Scientist: The target is an HPt domain-containing protein from Flavobacteriaceae: MEKPNLNYINNLSGNDDAFRGKIINTLKKELPKEVKEYYDQIEKGYFTEAAQIIHKIKHKIGIMGMEKSYYLTEEFERNLKNQSADSNAELKVEFNKILSTMQDFVDSL

The starting minibinder is: SKAKIKLLYPEAKRFKGFKDNVELGKEILDKLAEQLEKEGGLSDDLIDFVKFIRSKDVKDLTQDDIADMFDELIKLLKEQADQ

The two are predicted to dock like this:
Amino acid sequence: MEKPNLNYINNLSGNDDAFRGKIINTLKKELPKEVKEYYDQIEKGYFTEAAQIIHKIKHKIGIMGMEKSYYLTEEFERNLKNQSADSNAELKVEFNKILSTMQDFVDSL
Amino acid sequence: SKAKIKLLYPEAKRFKGFKDNVELGKEILDKLAEQLEKEGGLSDDLIDFVKFIRSKDVKDLTQDDIADMFDELIKLLKEQADQ
Repeated sequence: MEKPNLNYINNLSGNDDAFRGKIINTLKKELPKEVKEYYDQIEKGYFTEAAQIIHKIKHKIGIMGMEKSYYLTEEFERNLKNQSADSNAELKVEFNKILSTMQDFVDSL
Repeated sequence: SKAKIKLLYPEAKRFKGFKDNVELGKEILDKLAEQLEKEGGLSDDLIDFVKFIRSKDVKDLTQDDIADMFDELIKLLKEQADQ
């Protein structure tokens, strides 16, 4: 199971705690709203709109060092732009696990 | 060094996700530029662009300016990493 971490954020921030805090606070503000919007769009079958939200979440996945999850998310994003979510059931299940892991991590910060 | 450039390329791509936040986006660009300044061995184009980033006042920048700065930085990092 791929785990999130602060390595990219800490490397960029160095000893600048105020800057580090800005990044983390932005993640805490944005991630819950984006995840909620994703589930709403997917439930309604709005796959193009869901892909747009996934694009935003993908960058947060990458910033938290989840490199394998980033590329899985990119594949899912791409497939939603071109296909229904039903043809991507395995990727959808894996993405849900990634979202849960991210939310737990960000909530713990 | 070439190893550090290869690391900074994915970092810049990931942090571009903040391009719509002008203030934070500029702070991120400044931090990336600062890390590059410490490395040495940069191409002339990358040195010049790092100076350009550091010369800009955030109050004079738009979202599009921030996005363009990320795109140019990512392009230059990719080019040097591929050499």

The structures and outcomes we discuss are computed predictions, plausible but unconfirmed by measurement.

If p.Phe15Val goes into the binder, is the complex predicted to be more or less stable?

Colleague: Less stable, so the starting sequence remains the working design. Phe15, in the binder's first helix, nestles among the target's Tyr8, Ile9, Leu12 and Ile63, whereas valine reaches only Ile63. Valine is hydrophobic too, but probably too short to span this patch.

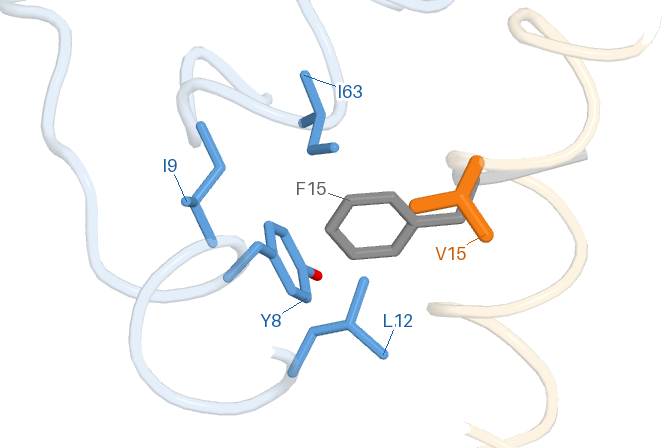
The p.Phe15Val mutation, with the old side chain in gray, the new one in orange, and target Tyr8, Ile9, Leu12 and Ile63 in blue. Each close-up shows one of several predicted models, with close polar atoms joined by dashes; a bond that most other predictions lack is treated as absent in the text.

Scientist: Would p.Lys13Leu with p.Gly17Thr make the design bind any differently?

Colleague: No, predicted binding is essentially the same, and neither is kept. Binder position 13, in the first helix, only grazes target His59 either way. In the loop, threonine goes beyond glycine's faint contact, resting against target His59 and Lys60 and hydrogen bonding to Lys60 and the Lys56 backbone. These additions bring no evident benefit.

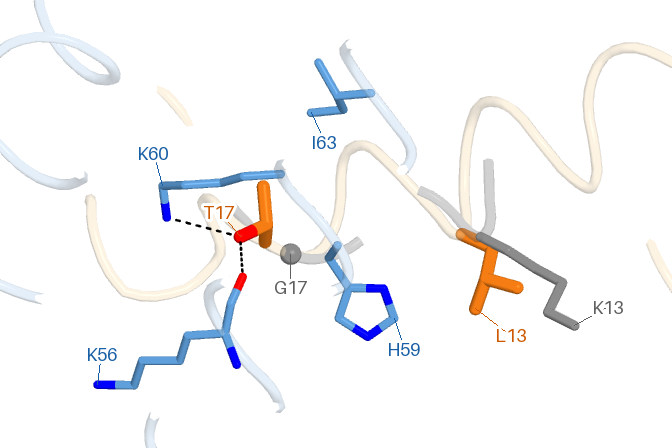
The p.Gly17Thr and p.Lys13Leu mutations, with target Lys56, His59, Lys60 and Ile63.

Scientist: What's the predicted binding outcome of p.Phe15Asp?

Colleague: A large reduction. Aspartate touches and hydrogen bonds to target Tyr8 but gives up Ile9, Leu12 and Ile63. The binder's Arg14 also loses its salt bridge to target Glu67. Placing a charge against a hydrophobic surface is likely costly, because it sheds water with little compensation.

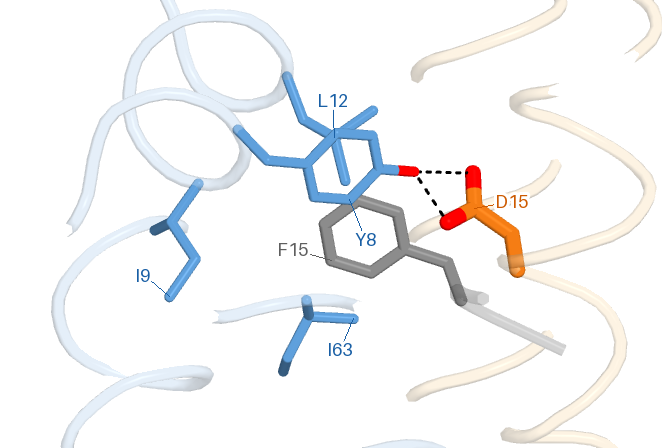
The p.Phe15Asp mutation, with target Tyr8, Ile9, Leu12 and Ile63.

Scientist: Is the candidate with p.Gly17Leu and p.Gln35Leu predicted to be the better binder?

Colleague: No, it is predicted comparable, so the working design stands. Leu17 extends from the loop to the target's His59, Lys60 and Ile63. In the second helix, Leu35 trades glutamine's hydrogen bond to the target's Asn11 backbone for contact with Leu12. The effects may be small or may cancel.

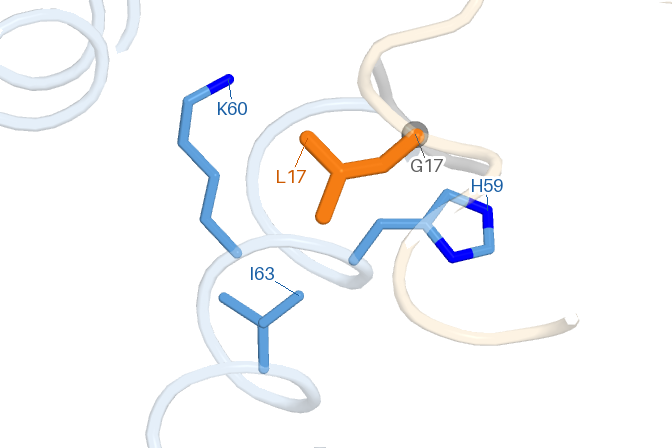
The p.Gly17Leu mutation, with target His59, Lys60 and Ile63.

Scientist: With p.Lys4Tyr, would the complex be more or less stable?

Colleague: About equally stable in the model, and it isn't adopted. Lys4, early in the binder's first helix, just brushes target Asn11, and tyrosine finds no lasting partner. The position seems peripheral.

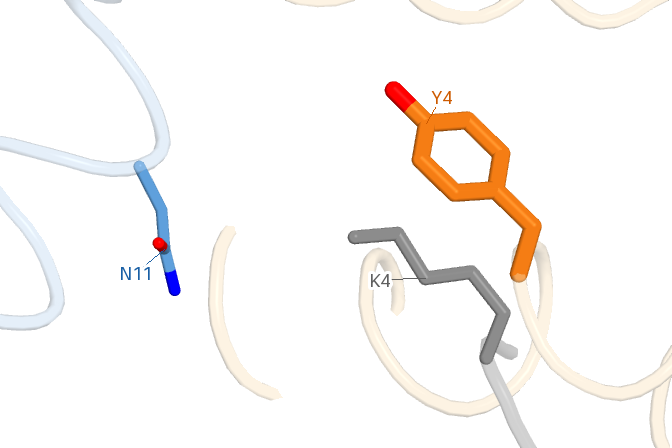
The p.Lys4Tyr mutation, with target Asn11.

Scientist: Would p.Phe18Asn with p.Gln35His change how the design binds?

Colleague: Yes, it is predicted to bind more strongly, and this becomes the working design. The loop gives up phenylalanine's contacts with target Ile23, Thr26 and Ile63, leaving Asn18 only skimming Lys56. Binder position 35 moves its hydrogen bond from the backbone of target Asn11 to that of Leu12, which the binder's Glu11 now also bonds to. Binder Arg14 loses its salt bridge, though. These contacts don't readily explain the gain, and neither mutation can take sole credit.

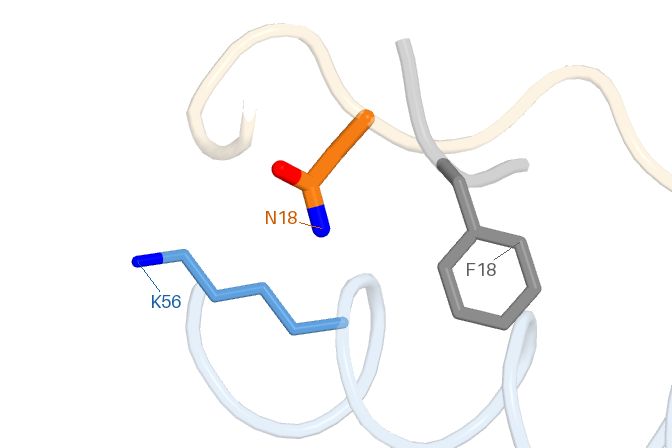
The p.Phe18Asn mutation near target Lys56, with the old binder laid onto the new pose.

Scientist: What happens to predicted binding with p.Asn18Tyr and p.Ile28Met?

Colleague: It falls, so both are dropped. Unlike asparagine, Tyr18 lies against target Thr26 and Ile63 and hydrogen bonds to Lys60. In the second helix, Met28 exchanges isoleucine's contact with target Phe19 for Leu12 and Ile23, while binder Glu11 loses its hold on Leu12. The bulkier loop residue or the departure from Phe19 could be responsible.

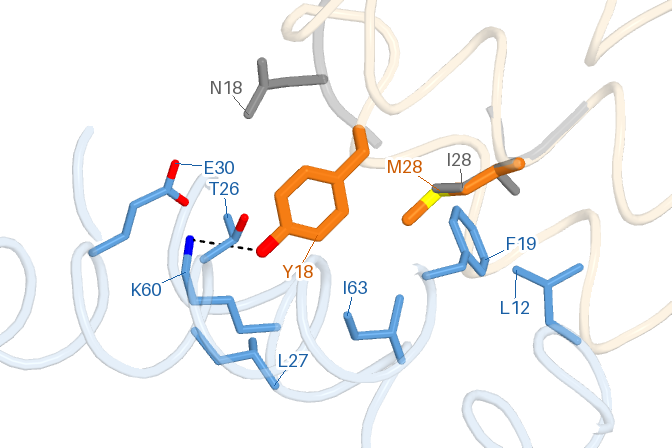
The p.Asn18Tyr and p.Ile28Met mutations near target Leu12, Phe19, Thr26, Lys60 and Ile63, with the old binder laid onto the new pose.

Scientist: Is the p.Lys31Trp candidate expected to bind better?

Colleague: No, it is predicted to be far worse. Lys31, in the binder's second helix, lies along target Leu12 and Phe19 and forms a salt bridge with Asp16. Lysine's greasy stem and charged tip seem well matched to that mixed surface. With tryptophan, the binder cannot be placed reliably, so its contacts are unknown.

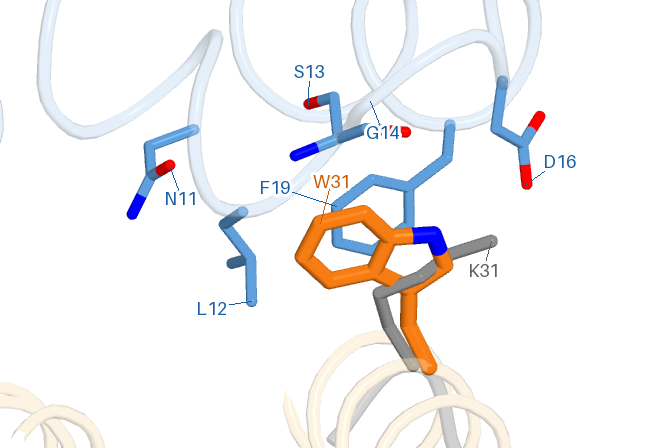
The p.Lys31Trp variant laid onto the earlier design's pose, near target Leu12, Asp16 and Phe19.

Scientist: If p.Glu11Ile and p.His35Met go in together, is the modelled complex more or less stable?

Colleague: Less stable, and the pair is set aside. In the first helix, Ile11 replaces glutamate's hydrogen bonds to target Asn11 and Leu12 with nonpolar contact against Tyr8 and Leu12. Met35 touches target Leu12 but loses histidine's hydrogen bond to its backbone. This candidate alone can't tell us which exchange hurts.

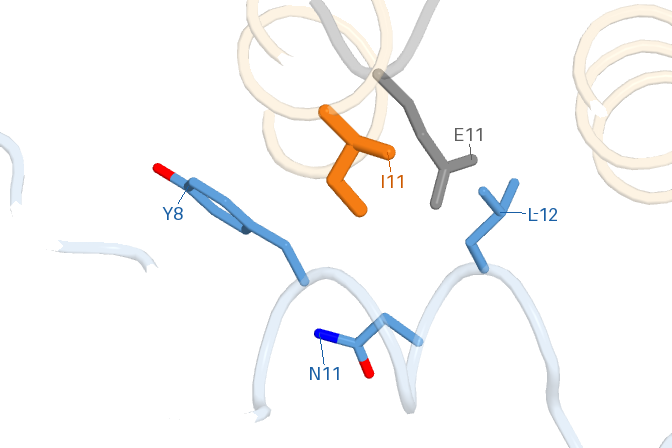
The p.Glu11Ile mutation, with target Tyr8, Asn11 and Leu12.

Scientist: Would p.Glu11Ile alone bind any differently from the working design?

Colleague: Yes, more strongly by prediction, so it joins Asn18 and His35 in the working design. Ile11 again sits against target Tyr8 and Leu12, and the binder's Leu7 and Pro10 now meet target Asn11 and Tyr8, respectively. Covering this hydrophobic surface apparently outweighs glutamate's hydrogen bonds. The previous candidate differs only by Met35, which implicates that mutation, perhaps through the missing backbone bond.

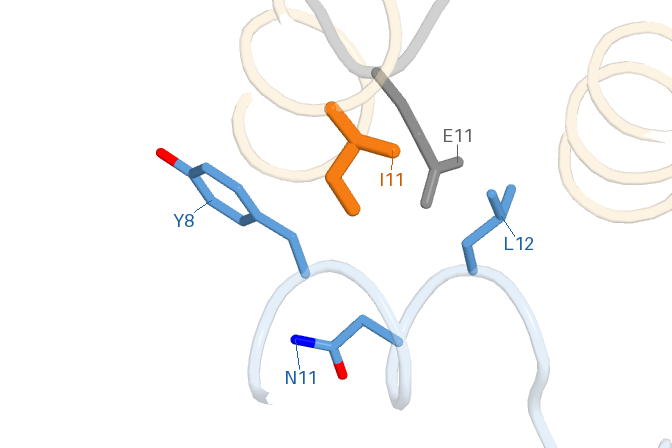
The p.Glu11Ile mutation, beside target Tyr8, Asn11 and Leu12.

Scientist: What's the binding outcome of p.Phe15Ile with p.Glu27Val?

Colleague: A large predicted reduction. Binder Phe15 by now spans target Tyr8, Ile9, Leu12, Ile23 and Ile63, and isoleucine retains only Ile63. In the second helix, Val27 touches target Phe19 and Lys22 but cannot form glutamate's salt bridge with that lysine. Both losses plausibly contribute.

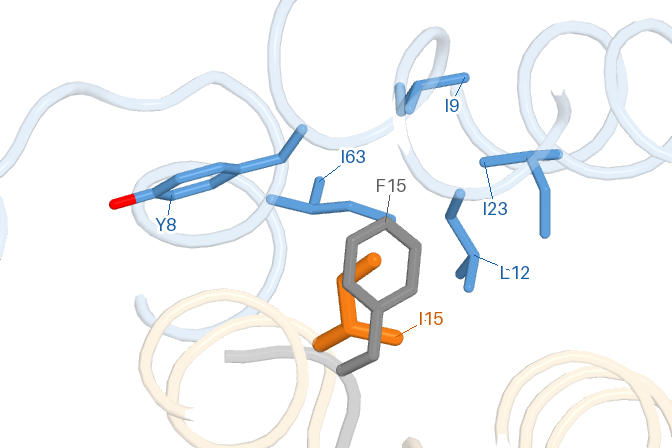
The p.Phe15Ile mutation, with target Tyr8, Ile9, Leu12, Ile23 and Ile63.

Scientist: Is the candidate carrying p.Leu7Tyr and p.Ile11Val predicted to be better?

Colleague: No, it is predicted much worse. Both first-helix positions keep their target partners, Asn11 for position 7 and Tyr8 and Leu12 for position 11, though binder Arg14 loses a hydrogen bond to target Tyr71. Valine may fill the space less well, or tyrosine may crowd it, but the contacts don't account for so large a drop.

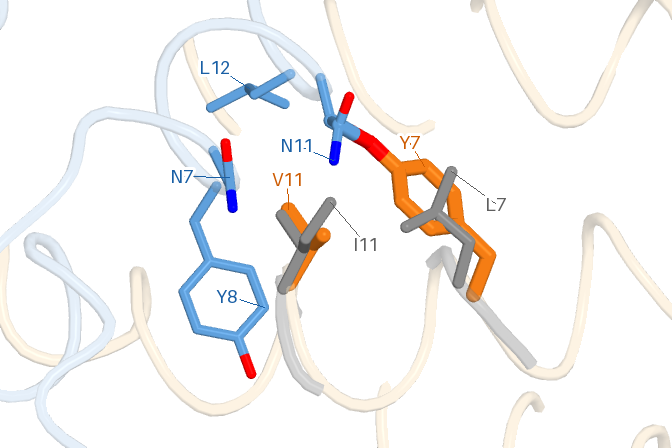
The p.Ile11Val and p.Leu7Tyr mutations, with target Asn7, Tyr8, Asn11 and Leu12.

Scientist: With just p.Phe15Ile, would the complex be more or less stable?

Colleague: Less stable, the model predicts. Of phenylalanine's target partners, again only Ile63 remains, and a new salt bridge from binder Asp20 to target Lys56 doesn't make up the difference. Like valine, isoleucine probably lacks reach. The drop is milder than when p.Glu27Val accompanies it, suggesting that losing Glu27 carries its own cost.

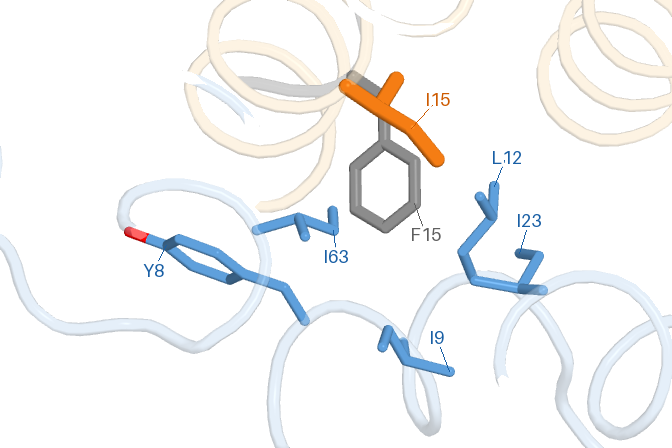
The p.Phe15Ile mutation, beside target Tyr8, Ile9, Leu12, Ile23 and Ile63.

Scientist: Would p.Glu27Arg alter binding?

Colleague: Yes, predicted binding is far weaker. Arginine preserves the contact with target Phe19, but puts a positive charge near target Lys22, where glutamate forms a salt bridge. Turning attraction into repulsion is the likely cause.

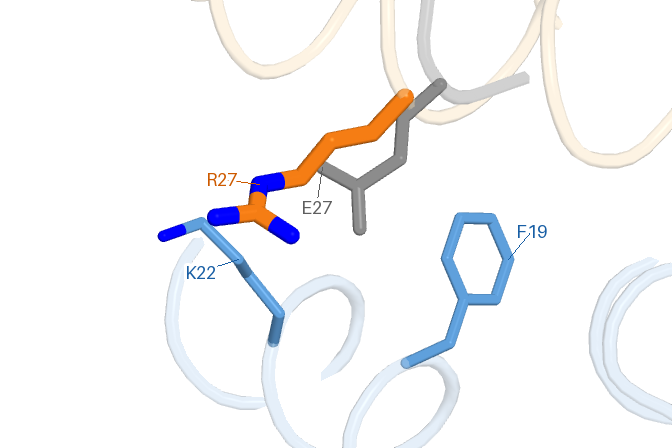
The p.Glu27Arg mutation, with target Phe19 and Lys22.

Scientist: What does p.Leu32Ser do to predicted binding?

Colleague: It reduces it sharply. Leu32, in the binder's second helix, leans on target Leu12, which the small, polar serine scarcely reaches. Binder Phe15 also loses target Tyr8, and His35 loses a hydrogen bond to the target's Asn11 backbone. Leucine may both cover Leu12 and steady the surrounding interface.

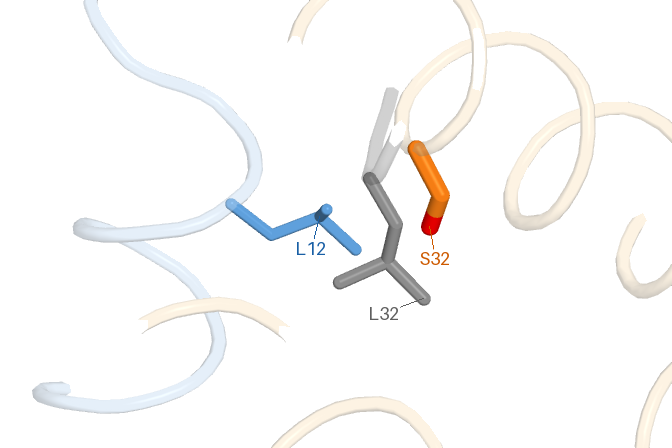
The p.Leu32Ser mutation, with target Leu12.

Scientist: Is the p.Lys31Phe candidate predicted to be the stronger binder?

Colleague: No, it is predicted far weaker. As with tryptophan, no trustworthy arrangement of the complex emerges. A ring might offer hydrophobic surface to target Leu12 and Phe19, but it cannot pair with Asp16, so lysine's charge, its slender shape or both probably matter.

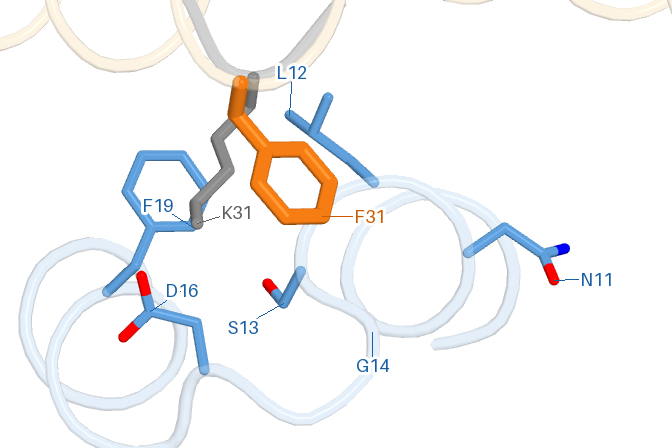
The p.Lys31Phe variant laid onto the earlier design's pose, near target Leu12, Asp16 and Phe19.

Scientist: If the binder takes p.Arg14Tyr and p.Gly17Ala, is the complex more or less stable?

Colleague: Much less stable, as modelled. Arg14, in the first helix, contacts target Tyr8, Gly62, Ile63 and Tyr70, with a salt bridge to Glu67 and a hydrogen bond to Tyr71. Tyrosine instead meets target Leu27, His59, Lys60 and Ile63, while Ala17 settles against His59. The binder shifts, and its Phe15 leaves target Tyr8 and Ile9. Arginine may help fix the orientation, though its effect isn't isolated here.

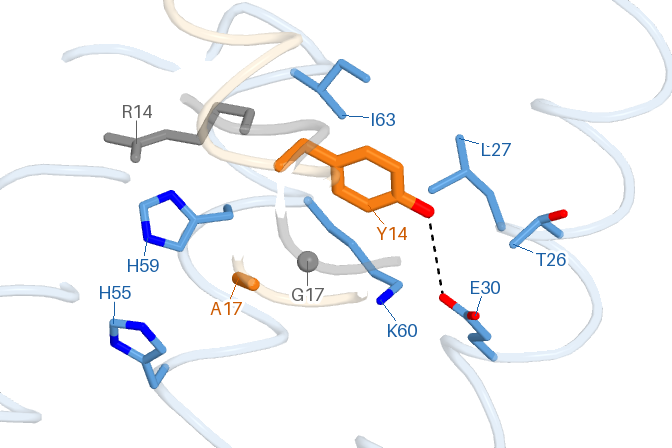
The p.Arg14Tyr and p.Gly17Ala mutations near target Leu27, His59, Lys60 and Ile63, with the old binder laid onto the new pose.

Scientist: Would p.Ala3Glu with p.Phe15Met leave binding any different?

Colleague: No, it is predicted essentially unchanged, and neither is carried forward. Position 3, near the start of the first helix, has no persistent target contact either way. Met15 keeps target Tyr8, Ile9, Leu12 and Ile63, missing only Ile23. A long, flexible hydrophobic chain seems able to stand in for the ring.

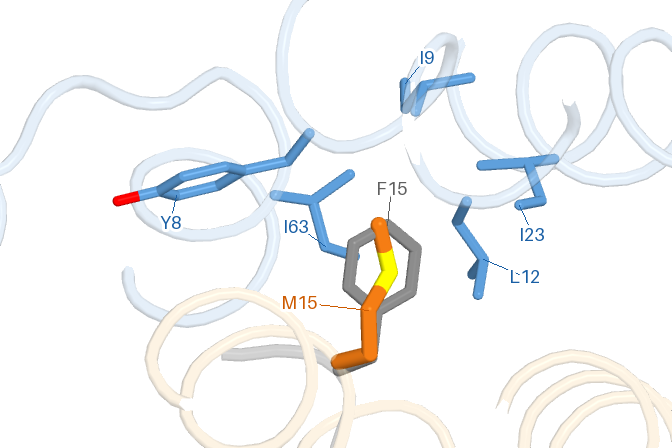
The p.Phe15Met mutation, with target Tyr8, Ile9, Leu12, Ile23 and Ile63.

Scientist: Which design ranks best overall?

Colleague: The one carrying p.Glu11Ile, p.Phe18Asn and p.Gln35His. It is predicted to bind far better than the start, with a confidently modelled interface. Its sequence is: SKAKIKLLYPIAKRFKGNKDNVELGKEILDKLAEHLEKEGGLSDDLIDFVKFIRSKDVKDLTQDDIADMFDELIKLLKEQADQ

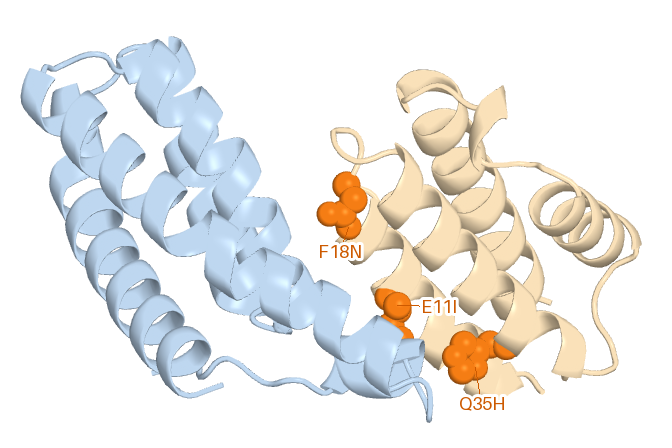
The final complex, with the target in pale blue, the binder in pale orange and the side chains that differ from the start as orange spheres.

Scientist: What does this target want from a binder?

Colleague: The predictions favor hydrophobic cover over the target's Tyr8, Ile9, Leu12 and Ile63. On the binder, that means isoleucine at 11, leucine at 32, and a far-reaching nonpolar residue at 15, either phenylalanine or apparently methionine. The binder's Leu24 and Ile28 extend that cover to target Ile23 and Phe19.

Around this patch, they favor complementary polar groups: binder Glu27 for target Lys22, binder Lys31 for target Asp16, probably binder Arg14 for target Glu67 and Tyr71, and binder His35 for the target backbone at Asn11 and Leu12.

They argue against valine, isoleucine or aspartate at 15, a positive charge at 27, aromatic rings at 31 and a small polar residue at 32. Candidates with extra contacts from loop positions 17 and 18 show no predicted advantage, so the priority appears to be matching shape and charge along the binder's first two helices.